# Designing a minibinder for a histidine kinase-like protein

The target is a histidine kinase-like protein from an unclassified Nocardiopsis.

Target sequence: MPLPPLPLPRFVRSNQPNVLAVEYGADSRLAAQARRWVWTASRLHRLQAEPLVWIANELFANSLRHTRSGLLGGKTRLTLTHLPNHLRIAATDEGPLPDSVPGEPYLSAETEAAPLGLGLTLVSALATAWGWHGDQHGHTVWAEVARPKPGKPIIQFMPAVTRHAATARLEAVAGER

Starting binder: MSLEEILAKVFEEFGVKVPKSEKIRNVLVFDIEIEKSPPYVVLIQPIPDEESNVKALKEALREFLARQ

The predicted pose of the binder on its target:
């Protein structure tokens, strides 16, 4: 039996020209679209966008696995904000599942089979700053990465737990040809 | 001396151990160890000007270590 069609994304209007947003339904198959959206919205070259794309992927996965946004009919809003020296990515969810600790994002242990399931440990290690706010009706988890500067080398510090995923993405970019 | 070797010496000047490095496509990858910190990997997409790569790494490393 074929899977149901993917929910269509909803692009969210903003009063601020430096803010772009999109809303995704509760379907893990949408992660690839979310990654492509973040890269495109960032206006960075592909390899420069990798830390931001990894953060966005983890924020989206966290929303689906650990909040009401992952339940039938749930929504996750991804927001990208262009700041002068940073890019900020945020995920707004519908609040914690029952029996969760209110007011703090869930952090999960890394498993061998799931680089995408590193949880917020990856975010804390890739971002120059991150945080959250919200209540039982919704959380926003946000992270900032520094902008690459034109005509300078790109230098990124990433936690060693992300090494395999990061190097695999470098090789996968070559392999998609 | 290769750019990879030159940049590895910059880490050493800052007291940062580099147990492994490699090049994947045009990206230099350095595994680094810092006392009392979790281990990190550093990805560097260099530019042709060697001195600019060295200068930029020193600046980035100063900022990174200040956050540790």
């Amino acid at each position: 039996m074929p899977l149901p069609p993917l929910p269509l994304p909803r692009f969210v209007r903003s009063n601020q020209p430096n803010v772009l947003a999109v809303e995704y339904g509760a379907d893990s198959r949408l992660a690839a679209q979310a990654r492509r959206w973040v890269w495109t919205a960032s206006r960075l070259h592909r390899l420069q966008a990798e830390p931001l794309v990894w953060i966005a992927n983890e924020l989206f996965a966290n929303s689906l696995r650990h909040t009401r946004s992952g339940l039938l009919g749930g929504k996750t809003r991804l927001t990208l904000t262009h700041l002068p020296n940073h890019l900020r990515i945020a995920a707004t969810d519908e609040g914690p599942l029952p029996d969760s600790v209110p007011g703090e994002p869930y952090l999960s242990a890394e498993t061998e089979a799931a680089p995408l399931g590193l949880g917020l440990t990856l975010v804390s290690a890739l971002a120059t700053a991150w945080g959250w706010h919200g209540d039982q009706h919704g959380h926003t988890v946000w992270a900032e990465v520094a902008r690459p500067k034109p005509g300078k080398p790109i230098i990124q510090f990433m936690p060693a737990v992300t090494r395999h995923a990061a190097t695999a993405r470098l090789e996968a970019v070559a392999g998609e040809r | 001396m290769s750019l990879e070797e030159i940049l590895a010496k910059v880490f050493e000047e800052f007291g940062v151990k580099v147990p492994k490095s490699e090049k994947i496509r045009n990206v230099l990858v350095f595994d680094i160890e810092i006392e009392k910190s979790p281990p990190y990997v550093v990805l560097i997409q260099p530019i042709p000007d060697e001195e600019s790569n060295v200068k930029a790494l020193k600046e980035a490393l100063r900022e990174f270590l200040a956050r540790q």

Every structure and binding effect described here comes from computation, and none has been measured.

## The binder's loops and outer contacts

What does S37G do to the starting binder, our first template? The modelled interaction stays about the same. Neither serine nor glycine at this loop position keeps in contact with the target, and the template is unchanged.

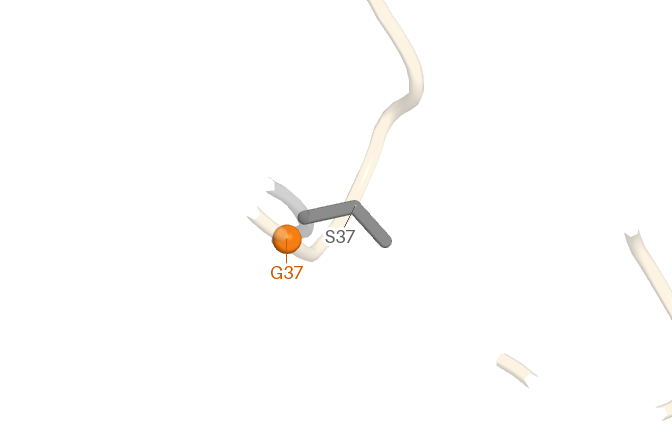
S37G, with the old binder overlaid on the new pose and no target residue near enough to draw; close-ups show old side chains in gray, new ones in orange and target residues in blue. Each close-up shows one of several predicted models, with close polar atoms joined by dashes; the text counts only contacts that most of the models share.

How does V27I+D31W+F64T fare? The calculation disfavors it, so the template stays. In the binder's second strand, I27 loses valine's contact with target L170, while W31 lies against target R163 without aspartate's salt bridge. Helix residue T64 still reaches target F157. Binder E22 also loses its salt bridge to R163, so poorer charge pairing may contribute, though no swap is tested alone.

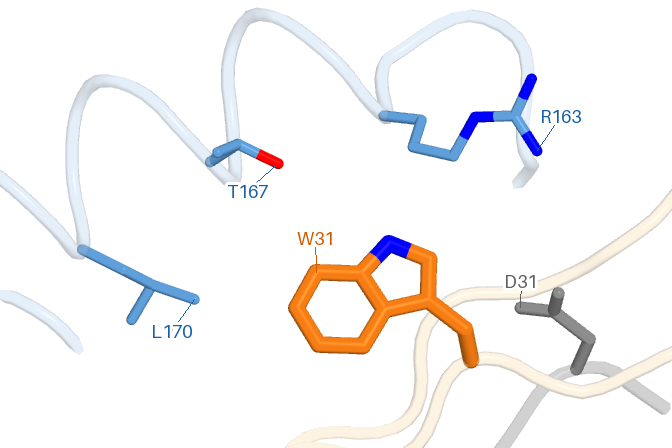
D31W with target R163, T167 and L170.

What about N53D+R67V, both in the binder's second helix? The pair is predicted to be tolerated, with no gain to carry forward. Aspartate, similar in size to asparagine, keeps the contact with target P153. Position 67 has no lasting target contact before or after.

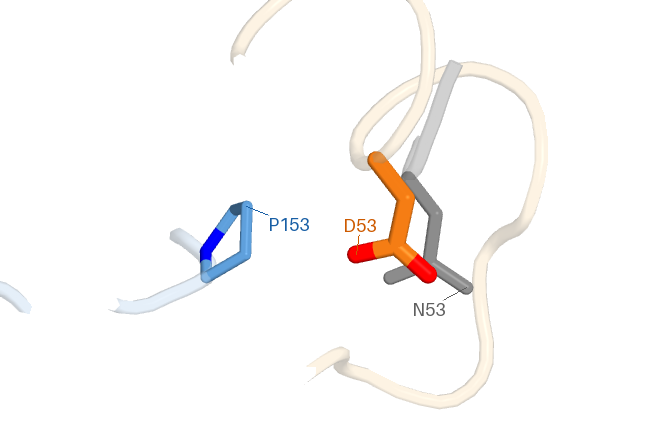
N53D beside target P153.

Does S2T, near the binder's N-terminus, matter? The calculation is indifferent, and the template stands. Both side chains remain clear of the target, so the extra methyl group has nothing to engage.

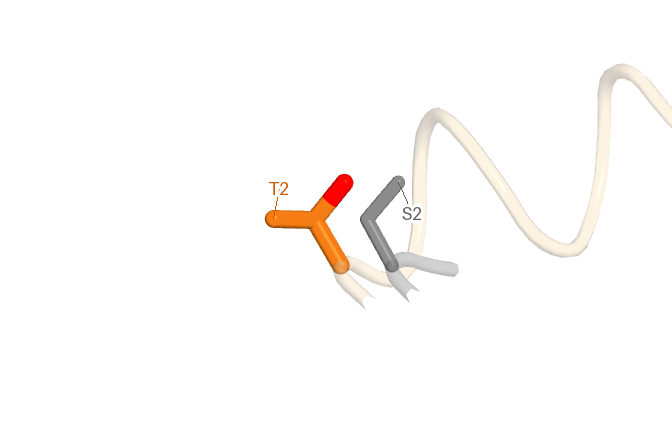
S2T, with no target residue near enough to draw.

## The paired strands and the flanking helix

What happens with P19V+V42N+I47H? The modelled interaction gets much stronger, and this mutant becomes the template. Position 42 lies in the binder's third strand, which pairs with the target strand running through I154, Q156 and M158. Asparagine keeps valine's contact with target F157 and adds a hydrogen bond to the Q156 backbone.

In the following loop, H47 touches only target P153, where isoleucine also reached G151 and K152. Position 19 stays out of contact. Binder V27 and L43 now meet target L47, although L43 leaves M158 and binder A60 leaves F157. The gain cannot be assigned to any one swap.

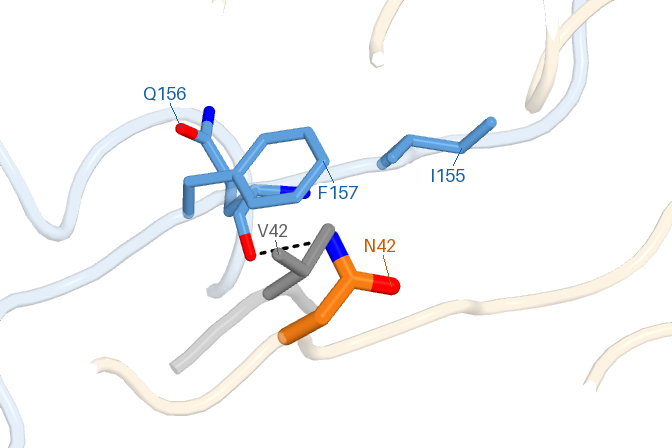
V42N with target I155, Q156 and F157.

How does the new template respond to V27I+Y40V+L57N? The mutant is predicted to be very damaging and is dropped. Binder I27 keeps target L170 but loses L47. In the third strand, V40 gives up tyrosine's contacts with target F157 and P159, instead touching R163 and bonding to the M158 backbone. In the helix, polar N57 meets target P153 where leucine covered I155. The binder shifts, and its P39 loses a backbone bond to target A160. Reduced hydrophobic coverage is a plausible cause.

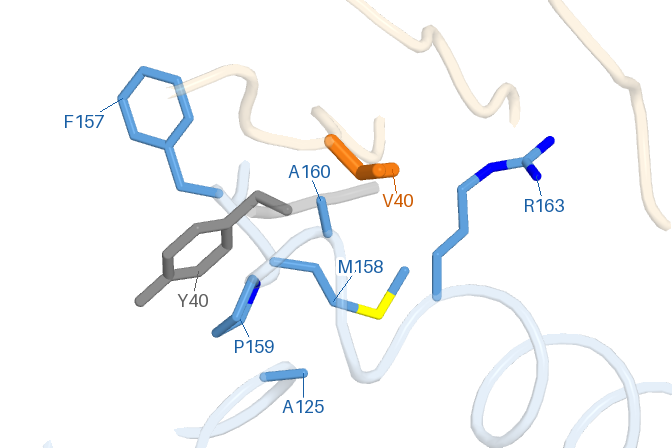
Y40V near target F157, M158, P159, A160 and R163.

What comes of Q45K in the binder's third strand? It is favored by the calculation and joins the template. Lysine, like glutamine, lies against target H45 and I154 and keeps the backbone bond to I154, but the hydrogen bond to H45 disappears. Elsewhere, binder R67 gains a bond to the target's S124 backbone. These contacts do not clearly explain the improvement.

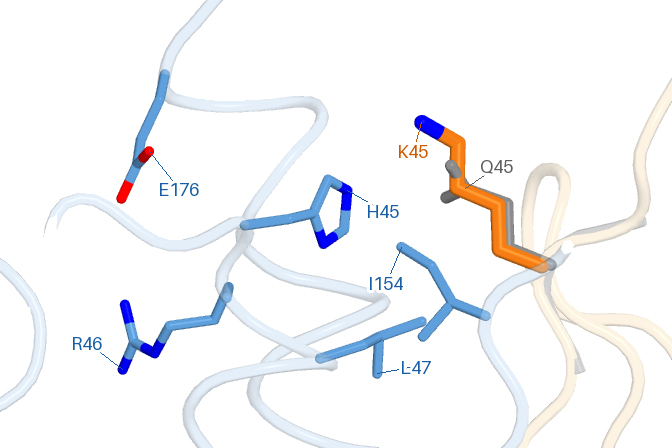
Q45K with target H45, R46, L47, I154 and E176.

How does N53Y work out in the binder's helix? The modelled interaction gets much weaker, and asparagine stays. Tyrosine still touches target P153, but binder H47 loses that residue, V41 loses target M158, and L43 loses target L47. Since aspartate was tolerated here, the ring's bulk probably disturbs how the binder sits.

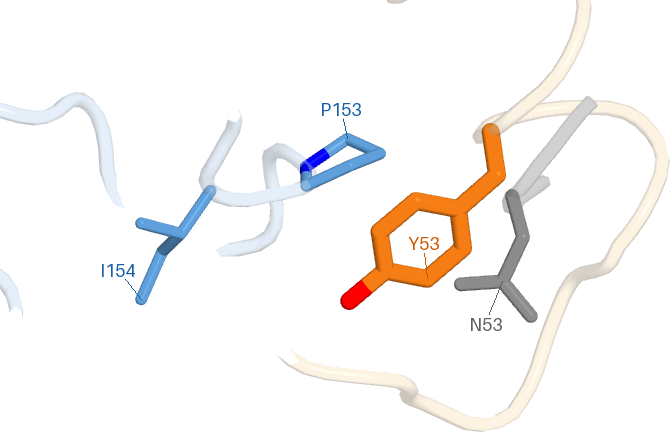
N53Y beside target P153 and I154.

What is the effect of I24V+A60L+R67Y? It is strongly disfavored by the calculation and set aside. In the binder's first strand, the shorter V24 keeps target L170 and E171 but loses T167, which binder V29 picks up. Helix residue L60 touches target I155, as alanine did. Y67 loses arginine's hydrogen bonds to the backbone of target S124, A125 and A127. An earlier mutant tolerated losing R67, but it was not making those bonds then. Any of the three swaps could contribute.

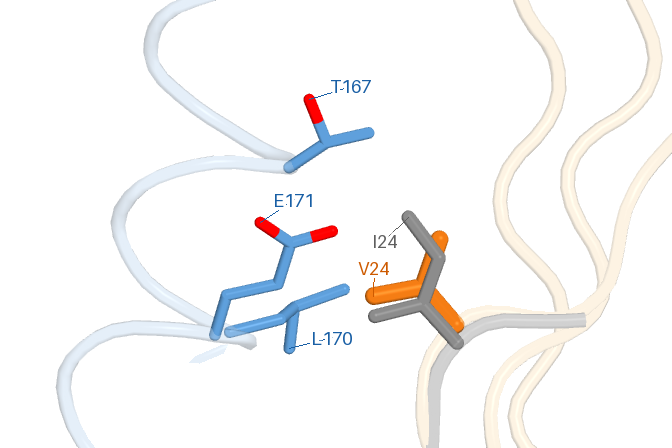
I24V with target T167, L170 and E171.

And P39L+K45P+F64Y? This combination is predicted to be highly damaging, so the template holds. Loop residue L39 only grazes the target, losing proline's backbone bond to A160. P45 loses target H45 and I154, including the backbone bond to I154. Proline has no amide hydrogen and fits strands poorly, so the pairing may be fraying at both ends. Y64 still meets target F157, but binder F11, I32 and Y40 no longer do.

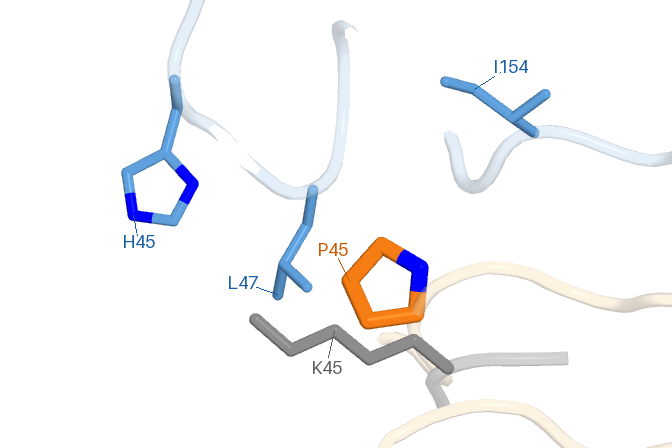
K45P with target H45, L47 and I154.

## Along the binder's third strand

What does H47E do in the loop just past this strand? It is predicted to be tolerated, without an advantage, and histidine stays. Glutamate keeps target P153 and also touches K152, though it forms no salt bridge. Binder R25 gains a hydrogen bond to the target's V173 backbone, but more contacts need not mean stronger predicted binding.

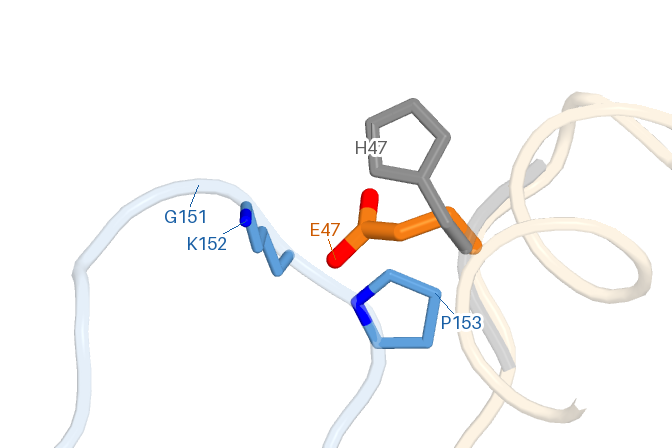
H47E with target G151, K152 and P153.

How does I44L compare with the template? The modelled interaction becomes far weaker, so isoleucine is retained. It rests against target I155, whereas leucine merely brushes I154 and Q156. Binder N42 also loses its bond to target Q156, and V41 and L43 lose their contacts with target M158 and L47. The two isomers differ in shape, and isoleucine's branching next to the backbone probably suits both the strand and the fit against I155.

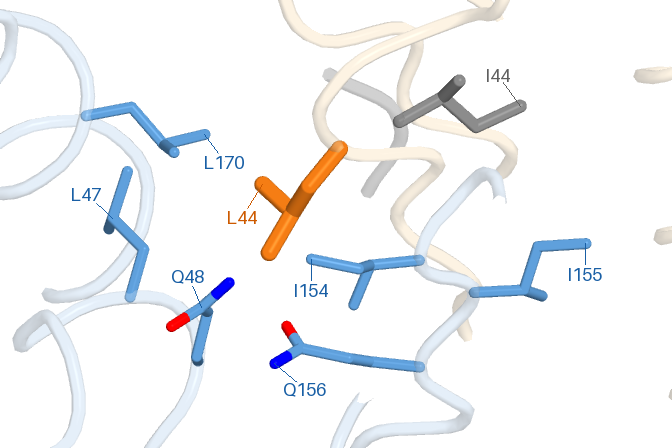
I44L among target L47, I154, I155 and Q156.

What about V41I in the same strand? The calculation finds little difference, and the template keeps valine. Isoleucine preserves the backbone bond to target M158 and the contacts with M158 and R163, although binder F11 leaves target F157. There appears to be room for an extra carbon, but no reward for it.

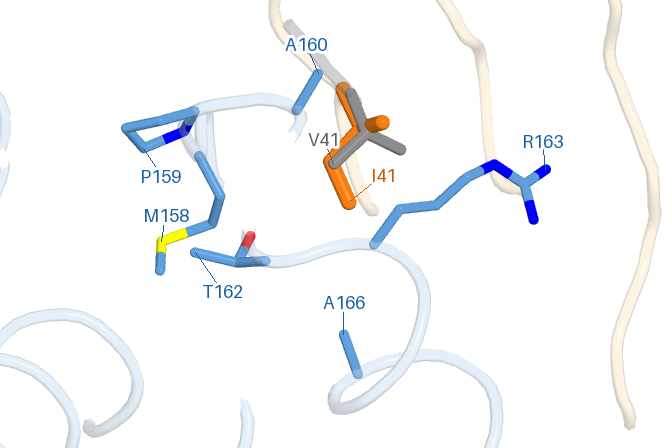
V41I with target M158, P159, R163 and A166.

How does D31N+L43T+A56Y fare? The calculation heavily disfavors this mutant, and it is not kept. Neutral N31 loses the salt bridge and all steady contact with target R163. The smaller, polar T43 keeps its backbone bond to target Q156 but loses L47. Helix residue Y56 reaches target K152 as well as P153. The binder shifts, and its I24 leaves target T167 and E171. Lost charge, lost hydrophobic contact and added bulk are all possible causes.

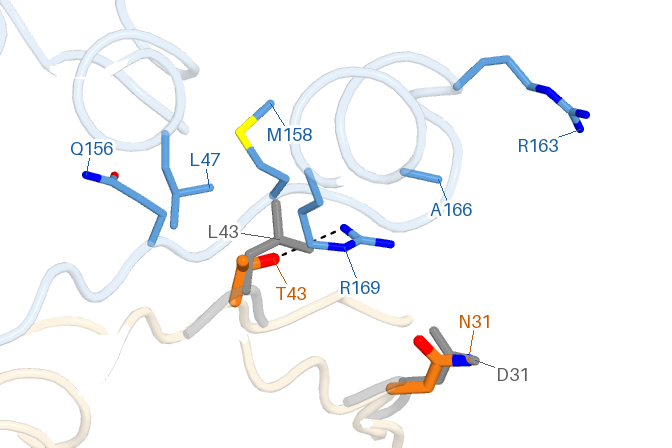
L43T and D31N with target L47, Q156, M158 and R163.

What does N42V+L61N do? It is predicted to be advantageous and becomes the template. Restoring valine at binder position 42 keeps the contact with target F157 but removes the side-chain bond to Q156, so that bond appears dispensable. In the helix, N61 only skims F157, which leucine lay against. Valine's preference for strands may help, but the contacts do not explain the gain and the swaps are not separated.

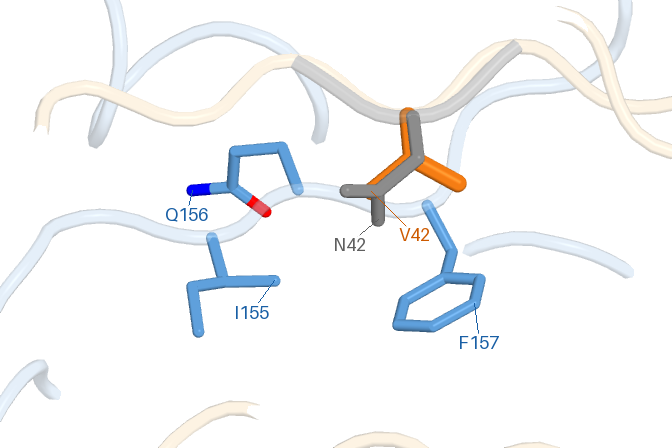
N42V with target I155, Q156 and F157.

## The interface as a whole

The best design carries P19V+Q45K+I47H+L61N. Its predicted interaction is much stronger than the starting binder's, and its interface is modelled with confidence.

Final binder: MSLEEILAKVFEEFGVKVVKSEKIRNVLVFDIEIEKSPPYVVLIKPHPDEESNVKALKEANREFLARQ

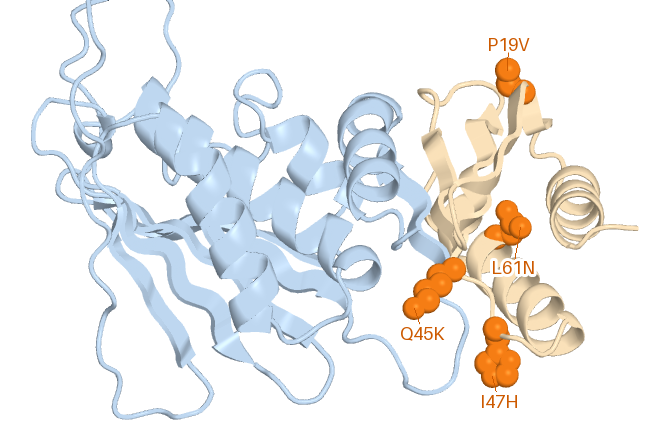
The final complex, with the target in pale blue, the binder in pale orange and side chains that differ from the start as orange spheres.

The predictions favor an intact strand pairing, with binder P39, V41, L43 and K45 bonded to the backbone of target A160, M158, Q156 and I154. Position 44 calls for isoleucine over leucine, position 41 accepts valine or isoleucine, and lysine outperforms glutamine at 45.

Around this strand, the favored designs keep hydrophobic cover. Binder I44, L57 and A60 meet target I155, while F11, I32, Y40, V42 and F64 surround F157. Binder I24, V27 and L43 cover the patch formed by target L47 and L170. Acidic E22 and D31 pair with target R163, and R67 bonds to the backbone near A125. Support for most of these comes from contacts and combined swaps rather than isolated tests.

Beside target P153, the calculation accepts histidine or glutamate at binder position 47, and a compact polar residue at 53. It argues against tyrosine at 53 and leucine at 44 and, less directly, against proline at 45, removing the charge at 31, or shrinking the hydrophobic side chains at 24, 40, 43 and 57.